The target is 4a-hydroxytetrahydrobiopterin dehydratase from Actinocrinis sp., or possibly one domain of it.

Target sequence: MAERAPLDHRTVEHLLGSLEGWTREGDTIRRVYQADDFPGAIHLVNVVAVLAEQARHHPDIDIRWRTLTFTLSTHDAGDKVTMADIRLAEQINDAISTQPAAR

Starting binder, an 87-residue miniprotein: DYLEEIRRRAARALAIVFRALRDYGGDPEVAIGLFRFLVRRFREAADAPPEEAERAWRRFRRMLEAIRRVAEEAEEEERRRRRRRRR

Predicted starting complex, target first:
Amino acid sequence: MAERAPLDHRTVEHLLGSLEGWTREGDTIRRVYQADDFPGAIHLVNVVAVLAEQARHHPDIDIRWRTLTFTLSTHDAGDKVTMADIRLAEQINDAISTQPAAR
Amino acid sequence: DYLEEIRRRAARALAIVFRALRDYGGDPEVAIGLFRFLVRRFREAADAPPEEAERAWRRFRRMLEAIRRVAEEAEEEERRRRRRRRR
């Protein structure tokens, strides 16, 4: 699929200009997000899990207490960033923006 | 009518970027992926509920601008390659 064609680093950098919180880390894109508390972090992970299954495309997720790190790349594109990664990053950002501001 | 004017302006901007992608100097599969991505995002913004519509169109325009820059950079790189081959 064309959405899984590997992107060069410069193209990735341009596209990241529209993706709040995402940075390029070598051949991946990554976002660090700190939830208000641990249940909020786990809730977001579950929301992202549903998005990933629907997309048939999955991030690496690192959970450290209430801090989440999402890392995206496409294995069958030589572990490079593709438009599938960009789309999922957008969906993760939408999920973050709908998180309640618990205190 | 206000939202329809926003949609019409977005469609005109999309057409400009599509023309730039047609002349994309990089991998044609990448250009197709960018094209399909923009079509999907346009439809999603157009289908957004009225209370979300303006926000949806702002997100679309930001991504459209990012992709416009991708197309412009690819054309500039093509010009540089032509100069190097001639030298």

The site spans two target helices, one bearing R10, T11, H14, L15 and S18, the other M83, I86, R87, E90 and D94, along with an N-terminal loop containing A2, E3, A5 and L7. The binder meets it with helices 2 and 3. However believable they look, the structures and binding effects here are computed, and none is measured. All mutations are in the binder, and each trial is compared with the running best.

## Trial 1: R62K

What does R62K do, where the arginine on helix 3 only grazes target S18? It is predicted to be tolerated but brings no gain, so the starting design stays. Lysine grazes S18 too, and probably substitutes easily because it keeps the charge and much of the length.

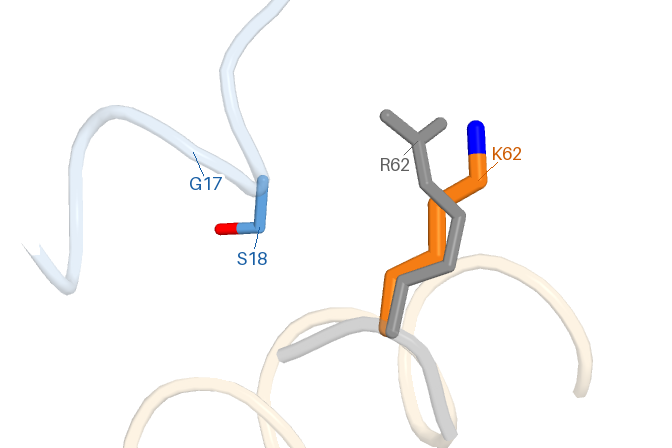
R62K beside target G17 and S18, with the old side chain gray, the new one orange and target residues blue. Each close-up shows one of several predicted models, with close polar atoms joined by dashes; the text follows the consensus of the predictions, so the two can differ.

## Trial 2: E29K+I67V+V70Y

How does E29K+I67V+V70Y fare? E29 skims the target's N-terminus, I67 rests on target L15, and V70 nestles against target T11, H14 and L15. The calculation strongly disfavors the set and finds no reliable binding arrangement. Tyrosine may be too large for the valine's niche, though any of the mutations could contribute.

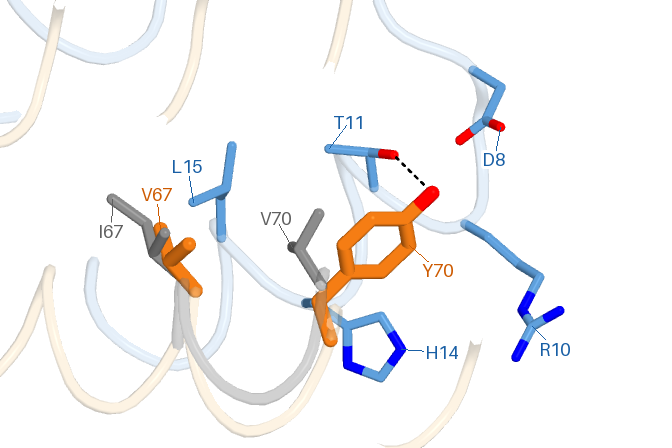
V70Y and I67V with target D8, R10, T11, H14 and L15.

## Trial 3: G33L+R36K+V70M

What follows from G33L+R36K+V70M? G33 lies lightly against target A2, E3 and M83, R36 forms a salt bridge with target E3, and V70 sits in its niche. The combination is predicted to be severely damaging, leaving the binder's placement uncertain. Added bulk at 33 or 70 could hold the helices off the target.

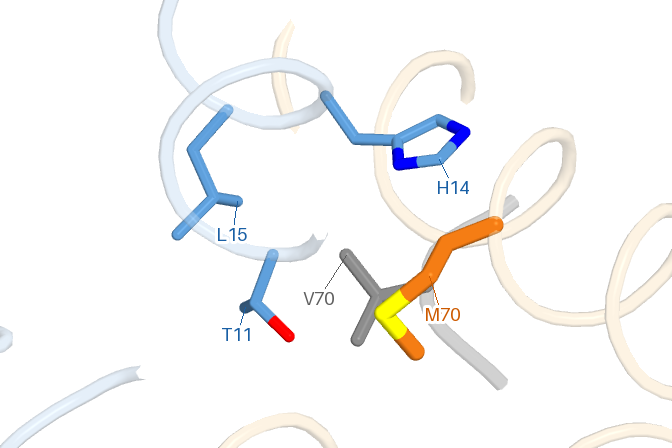
V70M with target T11, H14 and L15.

## Trial 4: E29N+F37L+E73W

What about E29N+F37L+E73W? Besides the lightly engaged E29, it replaces F37, which lies across target M83, R87 and E90, and E73, which touches target H14 and pairs with R10. The set is heavily disfavored, and no trustworthy complex emerges. Losing an aromatic surface and a charge pair together may be too much.

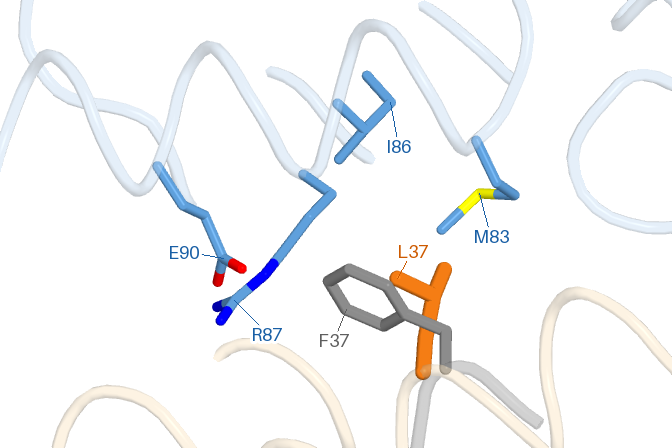
F37L, laid onto the earlier design's pose, with target M83, I86, R87 and E90.

## Trial 5: E29D+L34M

What happens with E29D+L34M on helix 2, where E29 skims target M1, A2 and A5, and L34 contacts target L15 and M83? The pair is predicted to be advantageous and becomes the running best. The shorter D29 settles against A2, while M34 keeps the M83 contact; neither M34 nor V70 now packs against L15. Flexible methionine may fit this nonpolar patch better, but the credit cannot be divided.

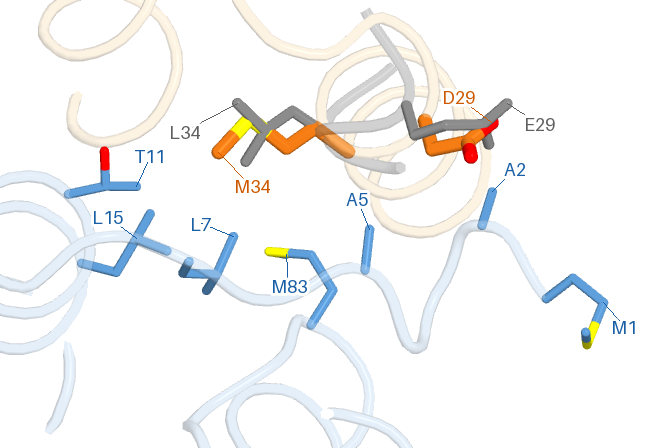
L34M and E29D with target M1, A2, A5, L7, T11, L15 and M83.

## Trial 6: R55Q+V70N

How does the binder take R55Q+V70N, when R55 has no consistent partner and V70 rests on target T11 and H14? The calculation strongly disfavors it and cannot place the binder with confidence. Asparagine is close to valine in size, so its polarity is a suspect, although the lost charge at 55 may also matter.

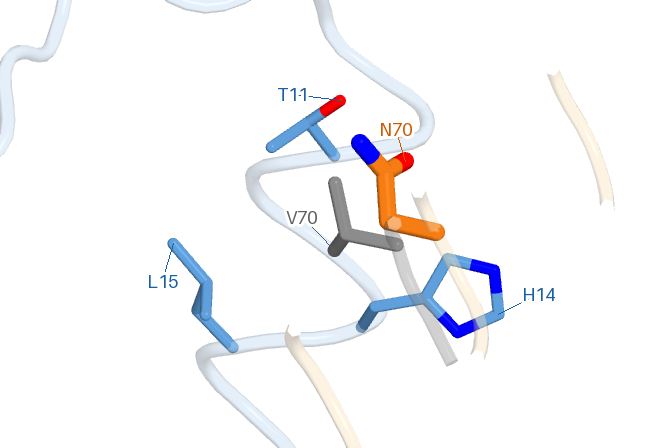
V70N, laid onto the earlier design's pose, with target T11, H14 and L15.

## Trial 7: F37L

What does F37L do alone, with the ring now covering target M83, I86 and R87? It is predicted to be damaging. Leucine reaches M83 and R87 but misses I86, and binder M63 loses target L19. The broader ring seems to fill this space more completely.

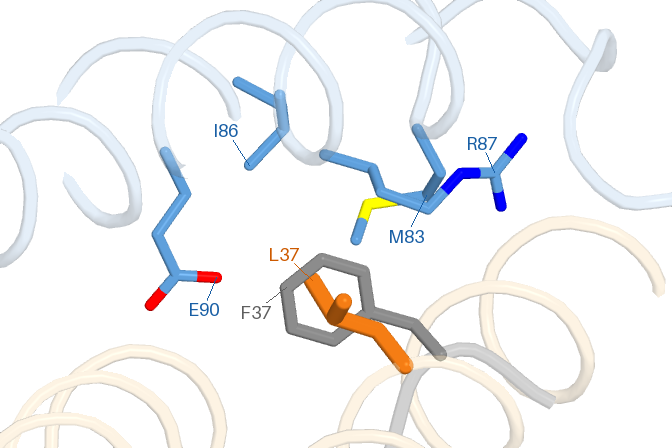
F37L with target M83, I86, R87 and E90.

## Trial 8: R59K+I67T

What comes of R59K+I67T? R59 lies against target D94 and forms a salt bridge with it, while I67 brushes target L15 and M83. The pair is strongly disfavored by the calculation. K59 keeps the bridge without the packing, and T67 brushes only L15. Binder R69 gains target H14, but F37 and M63 lose target I86 and L19, respectively. Arginine's broad tip, isoleucine's nonpolar bulk, or both may be missed.

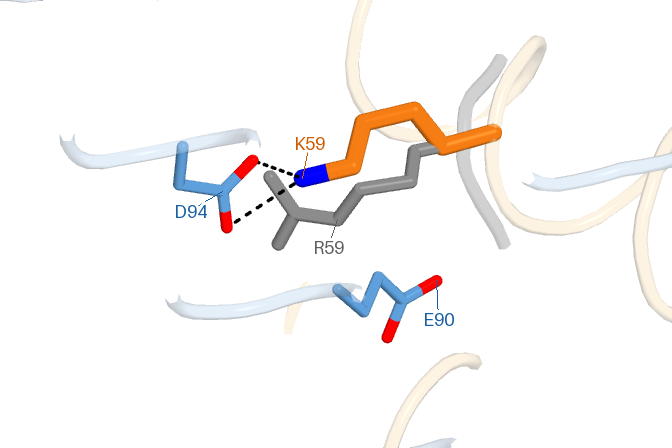
R59K with target E90 and D94.

## Trial 9: R62K+I67T+E73Q

Where does R62K+I67T+E73Q lead? R62 now rests on target S18, I67 brushes target L15 and M83, and E73 pairs with target R10 and hydrogen bonds to H14. Severe damage is predicted, with no dependable docking. Since R62K was tolerated earlier, suspicion falls on the polar threonine and the neutralized glutamate.

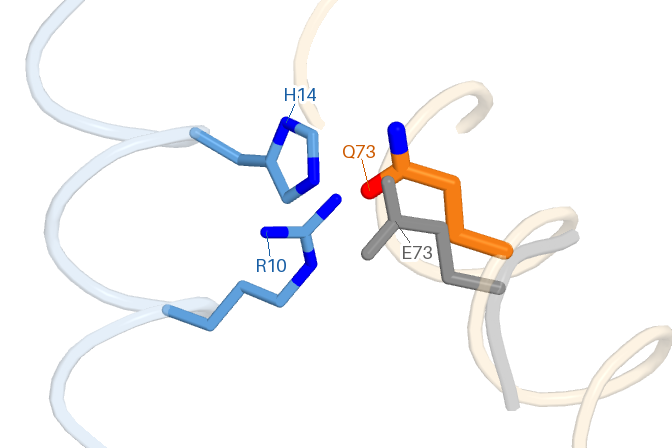
E73Q, laid onto the earlier design's pose, with target R10 and H14.

## Trial 10: D29M+R69L

What is the effect of D29M+R69L, replacing an aspartate against target A2 and an arginine that grazes target H14? The pair is predicted to be neutral and is not kept. Methionine and leucine make the same contacts, suggesting that neither contact depends on charge.

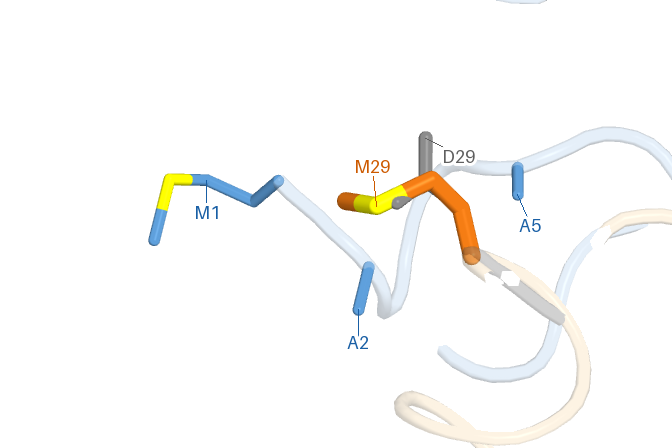
D29M with target M1, A2 and A5.

## Trial 11: R41M

How does R41M fare, given that this helix 2 arginine rests on target E90 and forms salt bridges with E90 and D94? The calculation favors it, making it the running best. Methionine still lies against E90, and binder R59 now pairs with E90 as well as D94. V70 regains target L15, though contacts with target I86, S18 and H14 loosen elsewhere. Perhaps R41 was competing with R59, and methionine preserves the packing while easing the crowding of positive charges.

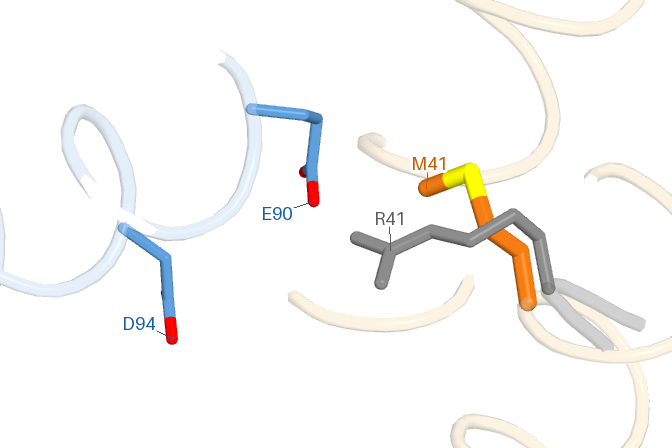
R41M with target E90 and D94.

## Trial 12: D27Y

What does D27Y do in the loop before helix 2, where aspartate just reaches target A5? It is predicted to be highly damaging. Tyrosine finds no lasting partner, binder M63 loses target I86, and E73 stops packing against target H14. So faint an original contact hardly explains this; aspartate may support the loop or cap the helix.

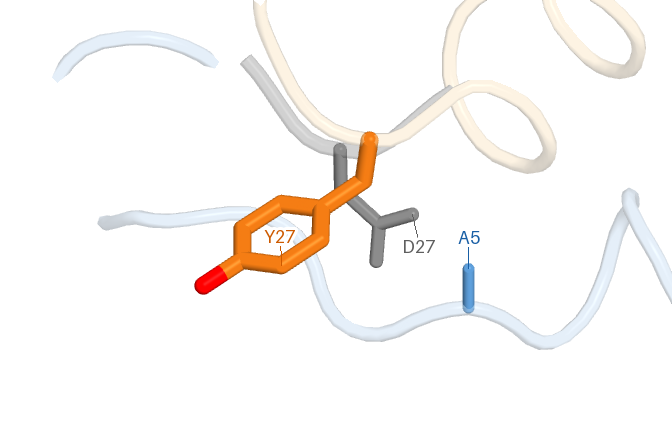
D27Y with target A5.

## Trial 13: D29E+R62S

What happens under D29E+R62S, with D29 against target A2 and R62 against target S18? The calculation disfavors the pair. E29 only skims A2 and A5, and S62 hardly reaches S18, although binder E73 regains its hydrogen bond to target H14. Looser packing at either mutated position could be responsible.

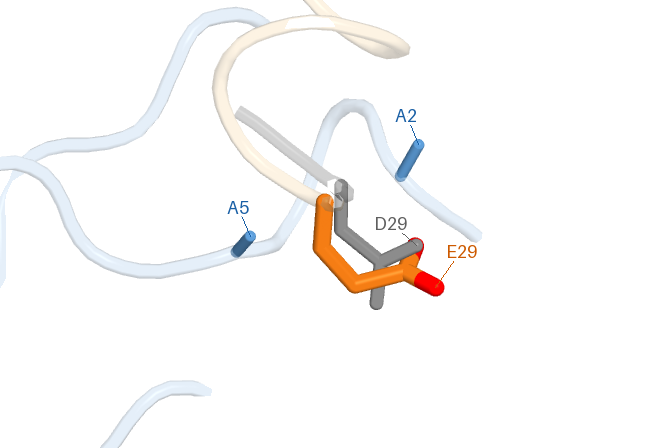
D29E with target A2 and A5.

## Trial 14: A66F+V70E

How does A66F+V70E turn out, when A66 faces target L15 and V70 meets target T11, H14 and L15? The predicted damage is large, and no convincing complex forms. A ring may not fit in alanine's space, and glutamate would bring a charge against nonpolar L15.

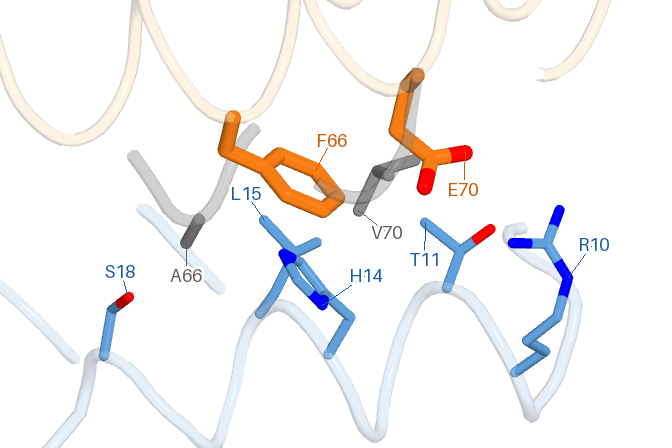
A66F and V70E with target R10, T11, H14, L15 and S18.

## Trial 15: G33A+F42Y+E52H

What results from G33A+F42Y+E52H? G33 lies lightly against target A2, E3 and M83, while F42 and E52 make no regular target contact. The set is favored by the calculation and becomes the running best. A33 fits against A2 and M83, Y42 and H52 remain unengaged, and binder E44 loses its salt bridge with target R87. Alanine plausibly fills a small gap and steadies the helix, but its effect is not isolated.

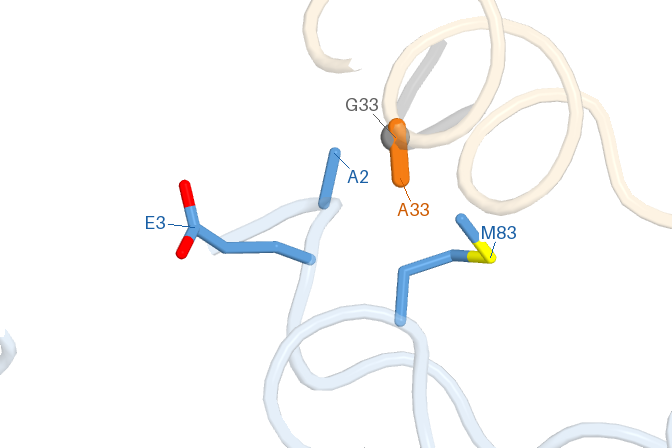
G33A with target A2, E3 and M83.

## Trial 16: V30W+I67G+V70T

What about V30W+I67G+V70T? V30 contacts target L7, I67 brushes target L15, and V70 occupies its usual niche. The calculation strongly disfavors the set, leaving the binding mode unresolved. Tryptophan may crowd L7, glycine may weaken helix 3, and threonine adds polarity beside L15.

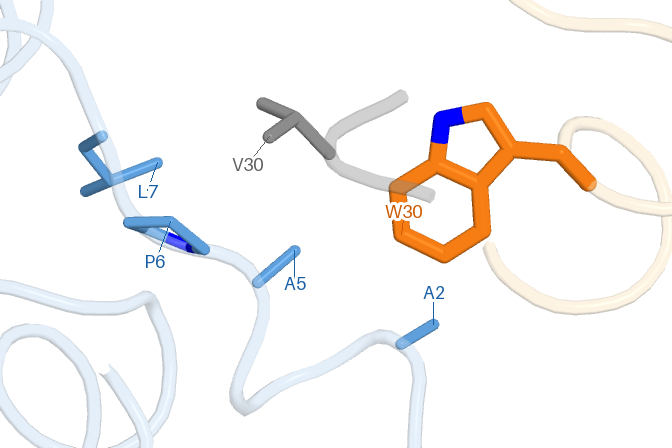
V30W, laid onto the earlier design's pose, with target A2, A5, P6 and L7.

## Trial 17: D29N+R40L

What changes with D29N+R40L, where D29 touches target A2 and R40 lies against the like-charged target R87? The pair is predicted to be tolerated without benefit and is not carried forward. N29 keeps the A2 contact, while L40 only grazes R87. Relief from repulsion may be offset by lost packing.

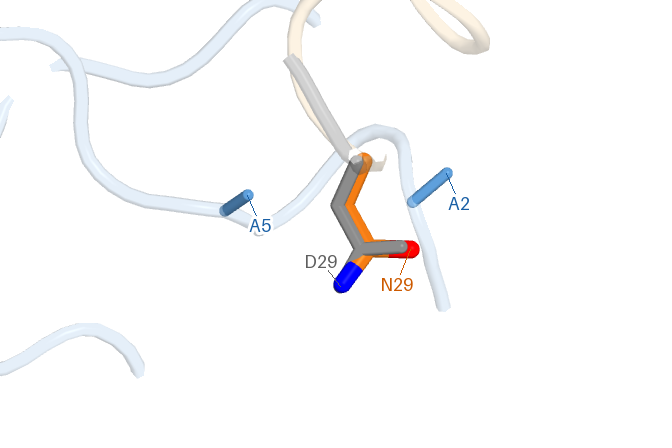
D29N with target A2 and A5.

## Trial 18: D27F

How does D27F fare at the loop position bordering target A5? It is disfavored, though less sharply than tyrosine was. Phenylalanine also finds no stable contact, again hinting that aspartate serves the binder's own structure.

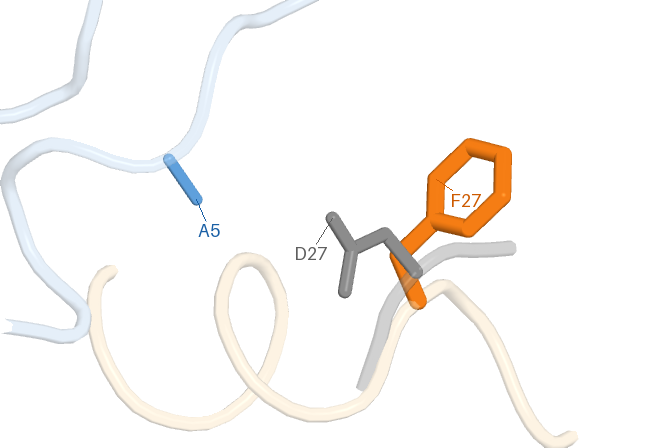
D27F with target A5.

## Trial 19: R59W

What does R59W do to the arginine that pairs with target E90 and D94? It is predicted to be damaging. Tryptophan only brushes E90, and binder M63 and V70 lose target I86 and L15, respectively. Binder R36, F37 and E73 gain contacts with target E3, I86 and H14, but these apparently cannot replace a positive charge at the acidic patch.

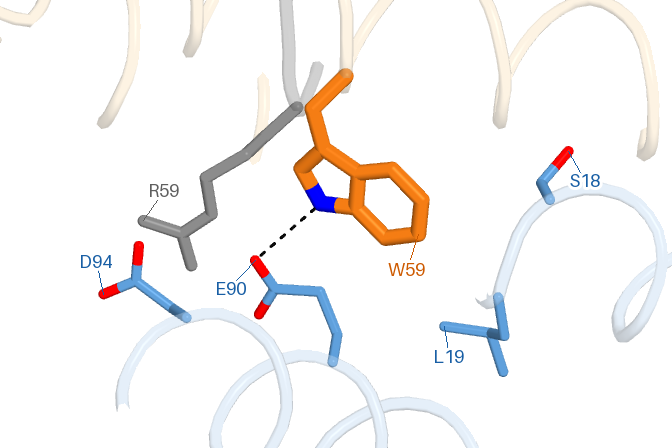
R59W with target S18, L19, E90 and D94.

## What the target wants

The overall best is the design from trial 15, carrying E29D+G33A+L34M+R41M+F42Y+E52H. The calculation strongly favors it over the start and models its interface with confidence.

Final binder: DYLEEIRRRAARALAIVFRALRDYGGDPDVAIAMFRFLVRMYREAADAPPEHAERAWRRFRRMLEAIRRVAEEAEEEERRRRRRRRR

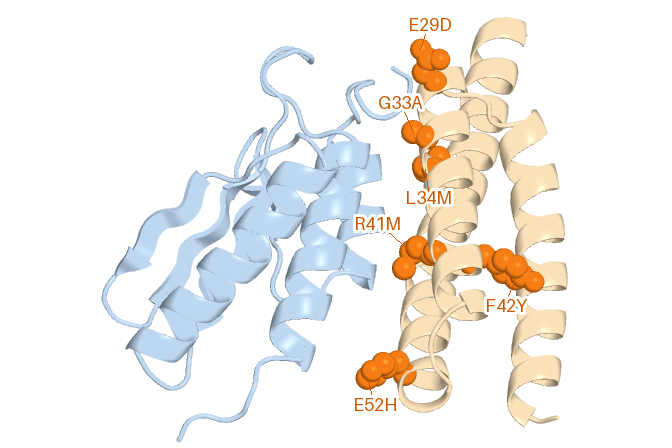
The final complex, with the target pale blue, the binder pale orange and side chains that differ from the start as orange spheres.

The predictions favor a close-fitting nonpolar center. On binder helix 2, that means an aromatic F37 over target M83 and R87, A33 and M34 against M83, and V30 against target L7. On helix 3, M63 meets target I86, A66 meets L15, and V70 fits among T11, H14 and L15. Every variant that replaces V70 or I67 is strongly disfavored, though each carries other mutations too.

Around that center, the predictions favor selective charge pairing: binder R59 with target E90 and D94, R55 with D94, and E73 and E77 with R10. At binder position 41, neutral methionine is preferred to another arginine. Position 29 appears flexible, accepting aspartate, asparagine or methionine against target A2.

The changes to avoid, on these predictions, are aromatic rings at binder positions 27 and 59 and leucine at 37. With less certainty, they also include bulk at 66, bulk or polarity at 70, a smaller or polar residue at 67, and loss of the negative charge at 73.